# Designing a minibinder against a Xylariaceae thioesterase domain-containing protein

Target sequence: MHGGCISTVFDICTTFPLQMISRPGFWQYGGVSRTLNVTYLRPVRVGTTVDIECEVVHAGQRLSSLRGVMRAATTDGTEGPVLAICEHNKANTDPPAPKL

Starting binder: QEDLDAVLASFQRFLLKILGIRRTVNREALARYLDPDESEEEKRERVARLRRAAKRARARLRELAERHGFPAASEDAFDQ

Modelled complex:
Amino acid sequence: MHGGCISTVFDICTTFPLQMISRPGFWQYGGVSRTLNVTYLRPVRVGTTVDIECEVVHAGQRLSSLRGVMRAATTDGTEGPVLAICEHNKANTDPPAPKL
Amino acid sequence: QEDLDAVLASFQRFLLKILGIRRTVNREALARYLDPDESEEEKRERVARLRRAAKRARARLRELAERHGFPAASEDAFDQ
């Protein structure tokens, strides 16, 4: 799997849980990426199944920190080796919610 | 809640079929960000936003998969 493909997968997959908690004035439009840092530890072959664990480490009014870990999938329930990790930081672009 | 789970399940099926990705999300950490006084209308709007975001994400990921030669991307697996 090409490195640009892996980074795009992390971008989308780590942003998704942020969209799950959005509301007007709080990440309604998903913000914009300030950083997307991917560390490639092992090759990811096309046609192999991977596990991606995604986490919102922190979501404030202006900034969020998202994390992703990609592992080789196993069929026996054991945790496979880490293939890549991602740190994804975003800035909220929502206007403030009207109070009145 | 159950409508939100349905959107998640549909997106998870897409990820697995097109890209071979099993995705998990730490949902316990997300609960602290939800408004406990959220109305049913606000909840429906949040689910609708997520559904649209998932649709856009699937379109981007399908295009990516086609560019990188993933076999299932060319089979129209989600045209039904």

All structures and binding effects here are computed predictions, so experiments might show something different.

## The helical face and the paired strand

Problem: Binder Arg49 hydrogen-bonds to target Ser22 and lies against target Arg23. Does R49H do anything to predicted binding?

Solution: Not really, so the starting design remains the reference, the best design so far. His49 keeps a hydrogen bond to Ser22 and adds one to the backbone of target Gln28, apparently an even trade.

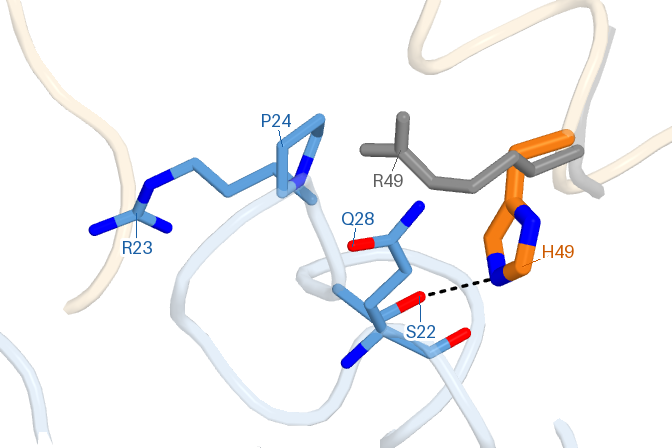
R49H beside target Ser22, Arg23 and Gln28, with the old side chain gray, the new one orange and target residues blue. These views use one predicted model apiece and draw its polar contacts as dashes; the text goes by what most predictions agree on, which may be fewer bonds.

Problem: Binder Ile21 nestles against target Val9, Val50 and Ile52, and binder Leu61 against target Ile12. Does the I21M, L61T mutant lose or gain affinity?

Solution: It loses predicted affinity. Met21 keeps those partners and adds target Met1, but Thr61 hardly reaches Ile12. Thinner hydrophobic packing may be responsible, though either substitution could be at fault.

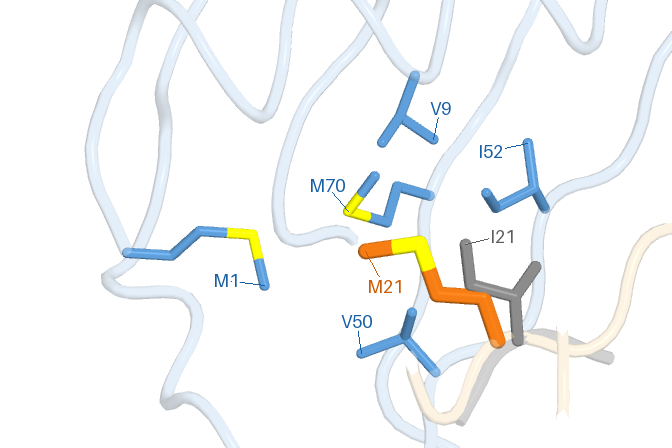
I21M among target Met1, Val9, Val50 and Ile52.

Problem: On the binder's strand, Arg22 forms a salt bridge with target Asp51 and backbone hydrogen bonds with target Val50 and Ile52. What affinity change is expected for R22M?

Solution: A decrease. Met22 still touches Asp51, but the salt bridge and the bond to Ile52 disappear. The positive charge probably helps hold the strands together.

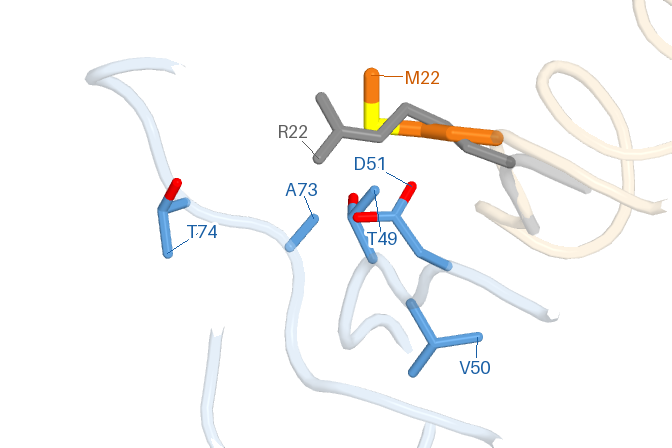
R22M near target Thr49, Val50 and Asp51.

Problem: Binder Phe11 touches target Phe16, while binder Leu50 covers target Phe16, Gln19 and Met20. Weaker or stronger: the binder with F11L and L50F?

Solution: Stronger in the prediction, and this mutant becomes the reference. Both positions keep their partners, and binder Leu4 now reaches Met20. An aromatic ring may fill this hydrophobic patch better from position 50, but neither substitution can be credited alone.

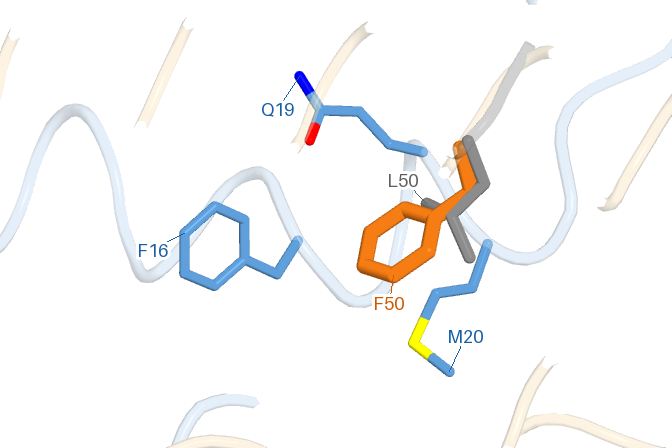
L50F facing target Phe16, Gln19 and Met20.

Problem: Binder Arg46 rests on target Met20 and Ile21 and hydrogen-bonds to the Met20 backbone. Does R46Y affect binding at all?

Solution: Yes, it greatly weakens predicted binding. Tyr46 trades those contacts for one with target Arg23. A rigid ring probably cannot reach the backbone carbonyl as flexible arginine does.

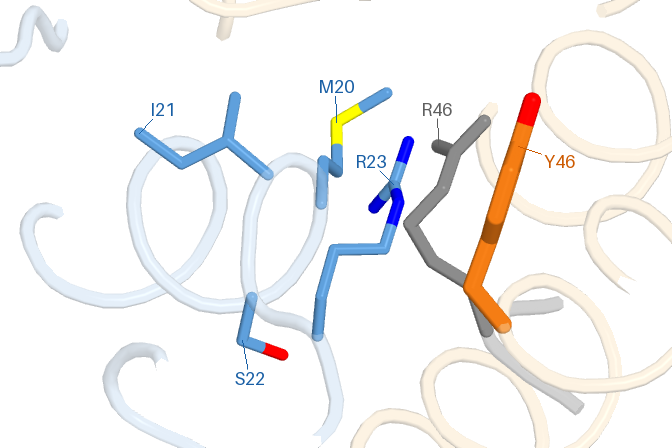
R46Y beside target Met20, Ile21 and Arg23.

Problem: Binder Gly20 makes only a backbone hydrogen bond to target Val50, while binder Leu30 contacts target Pro17, Met20, Ile21 and Val56. Can you tell whether G20Q with L30E loses or gains affinity?

Solution: It gains predicted affinity, and both substitutions enter the reference. Gln20 adds hydrogen bonds to target Thr49 and the target Gly47 backbone. Glu30 retains only Ile21, but binder Ala29 and Arg32 now engage Val56. The new polar contacts may outweigh the lost packing, though each substitution's share is unknown.

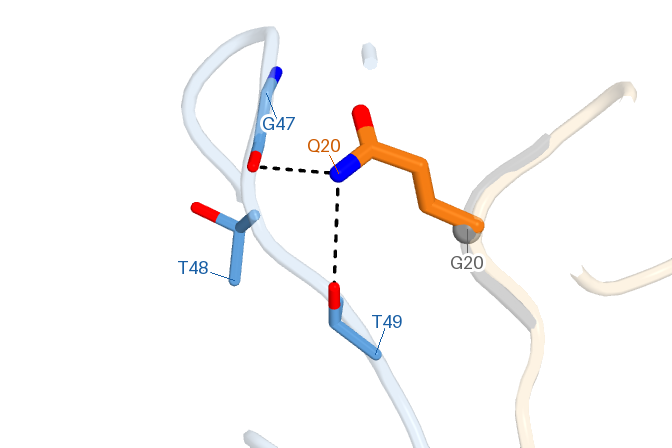
G20Q alongside target Gly47, Thr48 and Thr49.

## The strand and the hydrophobic patch beside it

Problem: Binder Thr24 pairs its backbone with target Cys54, and binder Phe50 covers target Phe16, Gln19 and Met20. What is the expected affinity change for T24S with F50A?

Solution: A large decrease. Ser24 keeps the pairing, while Ala50 only grazes Phe16. Removing the ring plausibly leaves a gap, although the serine may also be costly.

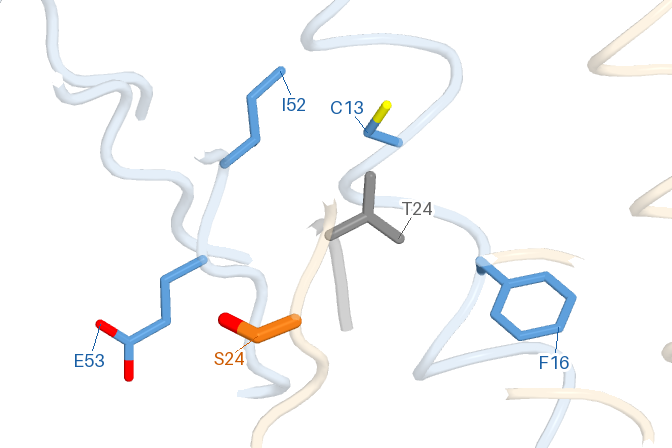
T24S near target Cys13, Phe16, Ile52 and Glu53.

Problem: Binder Thr24 pairs with target Cys54, and binder Ala29 sits against target Val56. Weaker or stronger: T24S with A29S?

Solution: Much weaker, as predicted. No reliable bound arrangement emerges, so there are no contacts to interpret. Serine favors strands less than threonine and helices less than alanine, which might unsettle both segments.

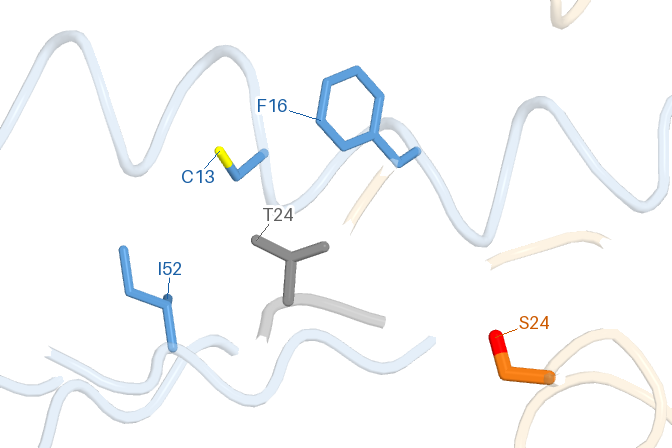
T24S, overlaid on the reference pose, near target Cys13, Phe16 and Ile52.

Problem: Binder Leu8 just brushes target Met20, and binder Arg27 lies against it. Do L8T and R27F together do anything to binding?

Solution: Yes, predicted binding falls sharply. Thr8 remains marginal and Phe27 adds target Phe16, but binder Gln20 and Asn26 lose hydrogen bonds to target Gly47 and Glu53, respectively. The extra hydrophobic contact apparently fails to compensate.

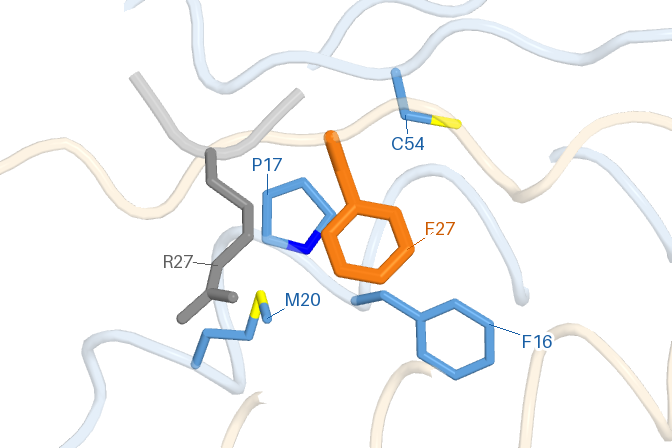
R27F near target Phe16, Pro17 and Met20, with the reference overlaid on the mutant's pose.

Problem: Binder Thr24 hydrogen-bonds to target Cys54 through its backbone. Would you say T24S alone loses or gains affinity?

Solution: It loses a great deal of predicted affinity. Ser24 keeps that bond and even adds one to target Ile52, though binder Gln20 loses its bond to target Gly47. The local contacts do not explain the drop. Threonine's branched side chain may help keep the strand in shape, and its absence could account for much of the loss in the earlier T24S mutants.

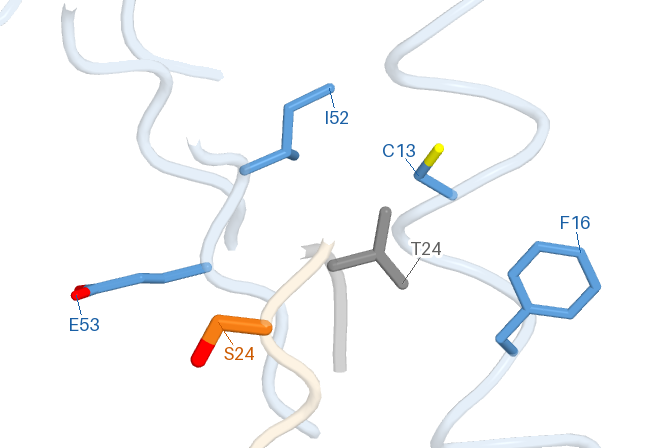
T24S alone, with target Cys13, Phe16, Ile52 and Glu53.

## The helices and their connecting loops

Problem: Binder Leu11 contacts target Phe16, and binder Leu64 contacts target Cys5 and Thr8. What affinity change is expected for L11V with L64G?

Solution: A large decrease. Val11 still meets Phe16, but Gly64 makes no lasting contact. Both new residues are smaller than leucine and poorer helix formers, so packing and helix stability may suffer together.

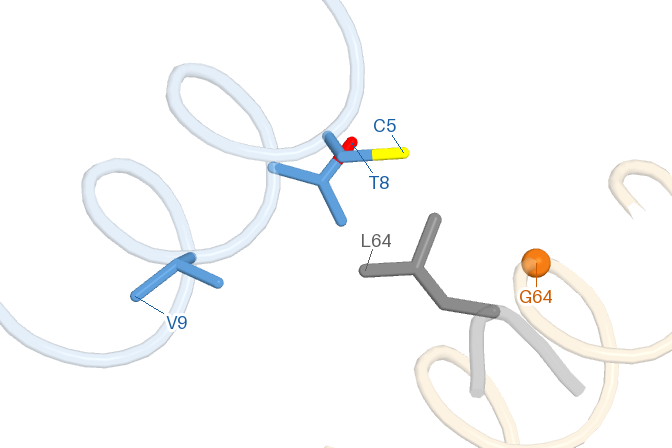
L64G opposite target Cys5, Thr8 and Val9.

Problem: Binder Leu8 and Asp35 only skim target Met20 and Arg23, respectively. Weaker or stronger: the binder with L8M and D35Q?

Solution: Far weaker in the model, although both new residues make fuller contact with those partners. Elsewhere, binder Gln20 loses its bond to target Gly47, and binder Glu30 leaves target Ile21. The contacts at the substituted sites offer no clear explanation.

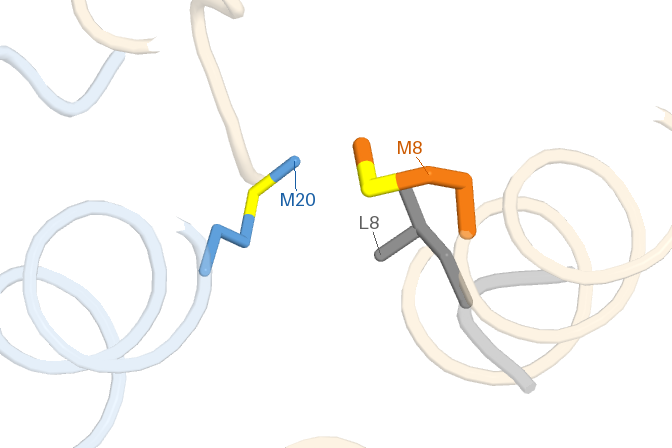
L8M next to target Met20.

Problem: Just beyond the strand, binder Asn26 hydrogen-bonds to target Glu53, touches target Glu55 and pairs with the target Cys54 backbone. Does N26D change binding at all?

Solution: Yes, predicted binding is much weaker, and the complex cannot be modelled with confidence. A likely cause is that aspartate removes a hydrogen-bond donor and puts a negative charge beside the glutamates.

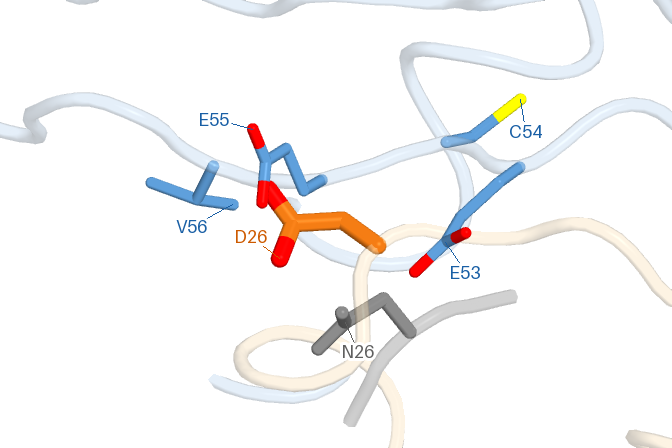
N26D, overlaid on the reference pose, near target Glu53, Cys54 and Glu55.

## The target's strand edge and neighboring helices

Problem: Binder Arg23 touches target Asp51 and pairs with the target Ile52 backbone, while binder Leu64 meets target Cys5 and Thr8. Does R23N with L64N lose or gain affinity?

Solution: Neither is predicted, and the reference stands. Asn23 makes only glancing contacts, Asn64 keeps leucine's partners, and binder Leu15 regains target Cys13. Neither original side chain seems essential, unless opposing effects cancel.

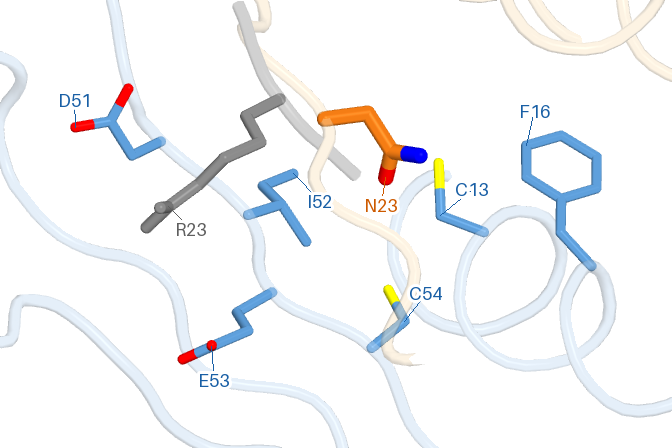
R23N among target Cys13, Phe16, Asp51, Ile52 and Cys54.

Problem: Binder Arg22 bridges to target Asp51 and also reaches target Ala73 and Thr74, while binder Ala29 abuts target Val56. What is the expected affinity change for R22Y with A29L?

Solution: A large decrease, with no dependable structure of the complex. Losing the salt bridge would fit the R22M result, and leucine might also crowd Val56.

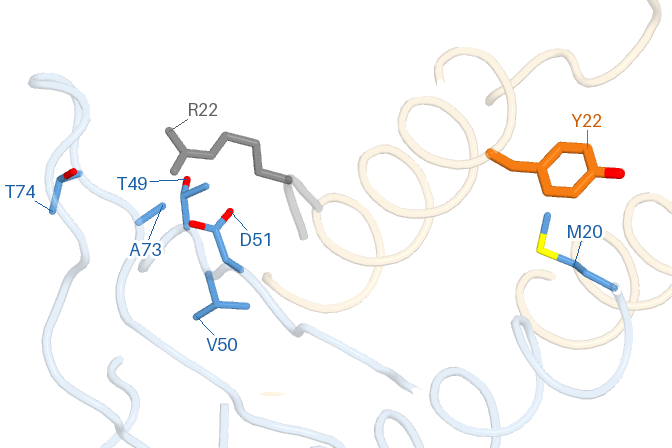
R22Y, overlaid on the reference pose, near target Asp51, Ala73 and Thr74.

Problem: Binder Asp35 scarcely reaches target Arg23, and binder Phe50 spans target Phe16, Gln19 and Met20. Weaker or stronger: D35K with F50V?

Solution: Predicted binding is much weaker. Lys35 lies against target Arg23, bringing like charges together, and Val50 loses Phe16. Either could hurt, and the smaller side chain at position 50 echoes F50A.

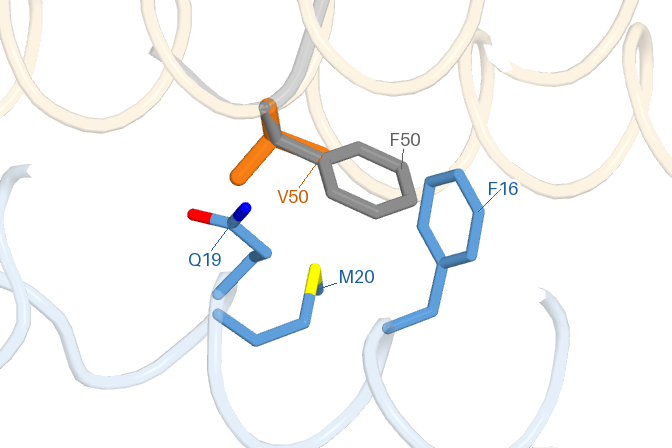
F50V facing target Phe16, Gln19 and Met20.

Problem: Binder Arg23 contacts target Asp51 and the target Ile52 backbone. Does R23V do anything to binding?

Solution: Yes, it strengthens predicted binding and joins the reference. Val23 only brushes target Ile52 and Cys54, so direct contact explains little. Binder Leu8 and Leu15 settle onto target Met20 and Cys13, but they also do so in the neutral mutant containing R23N. Valine's preference for strands may make the difference.

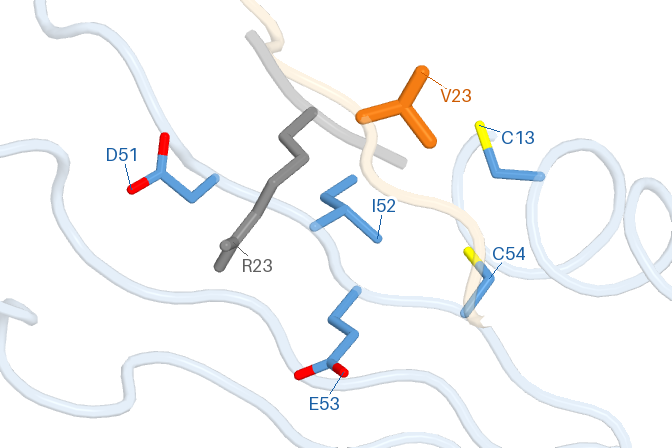
R23V near target Cys13, Asp51, Ile52 and Cys54.

Problem: Binder Gln20 hydrogen-bonds to the target Gly47 backbone and rests on target Thr49. Could you say whether Q20I loses or gains affinity?

Solution: It loses heavily in predicted affinity. Ile20 still touches Thr49 and pairs with the backbone of target Thr48 and Val50, but its side chain cannot hydrogen-bond. This target loop probably suits a long polar side chain better than a branched hydrophobic one.

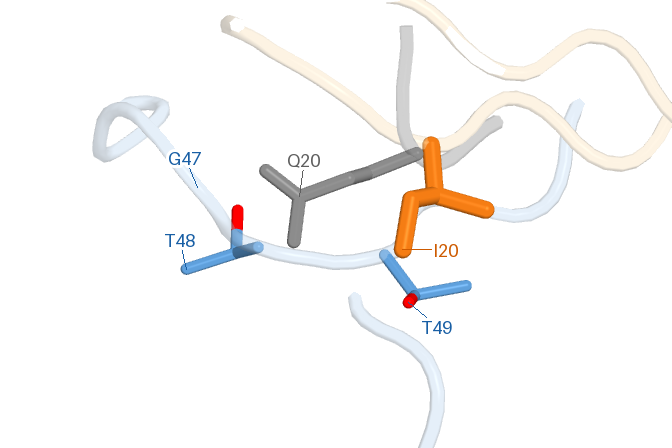
Q20I alongside target Gly47, Thr48 and Thr49.

Problem: Binder Phe50 covers target Phe16, Gln19 and Met20, and binder Ala57 also touches Phe16. What affinity change is expected for F50N with A57L?

Solution: A large decrease. Leu57 adds target Ile12 and Cys13, but Asn50 keeps only Met20, and binder Arg46 lets go of target Met20 and Ile21. A small polar residue likely suits this patch poorly, though the bulkier Leu57 could also displace the helix.

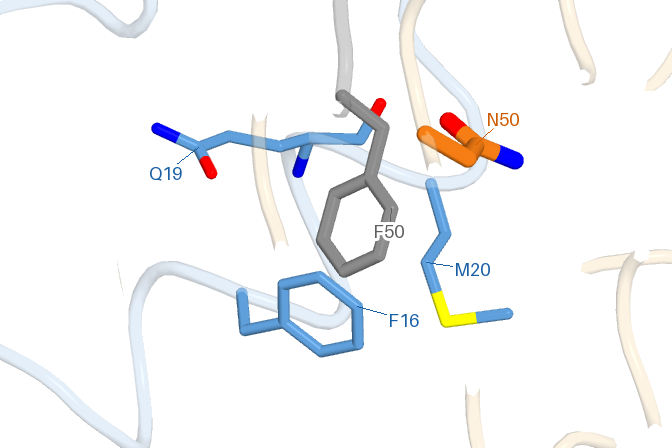
F50N facing target Phe16, Gln19 and Met20.

## The whole interface

The best design carries F11L, G20Q, R23V, L30E and L50F. It is predicted to bind far better than the starting design, with a confidently modelled interface.

Final binder: QEDLDAVLASLQRFLLKILQIRVTVNREAEARYLDPDESEEEKRERVARFRRAAKRARARLRELAERHGFPAASEDAFDQ

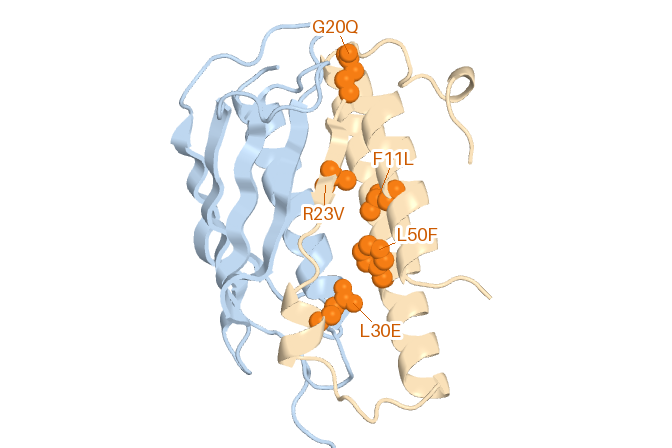
The final complex, with the target pale blue, the binder pale orange and side chains that differ from the start as orange spheres.

The predictions favor a binder strand that pairs with the target backbone from Val50 to Cys54. Along that stretch of the binder, they favor hydrophobic Ile21, positively charged Arg22 opposite target Asp51, and branched, strand-forming Val23 and Thr24. Neutral amides suit the ends, with binder Gln20 beside target Gly47 and binder Asn26 beside the target's glutamates.

On the helical face, they favor a large hydrophobic residue such as binder Phe50 over target Phe16 and Met20, although every substitution there comes paired with another. Binder Arg46 supplies a long, flexible donor for the target Met20 backbone, while binder position 49 tolerates histidine.

The changes to avoid in the binder, according to these predictions, are removing the charge at 22, trimming 24 to serine, and placing an acid at 26, isoleucine at 20 or tyrosine at 46. With less certainty, the paired substitutions also argue against small residues at 50 and 61 and glycine at 64.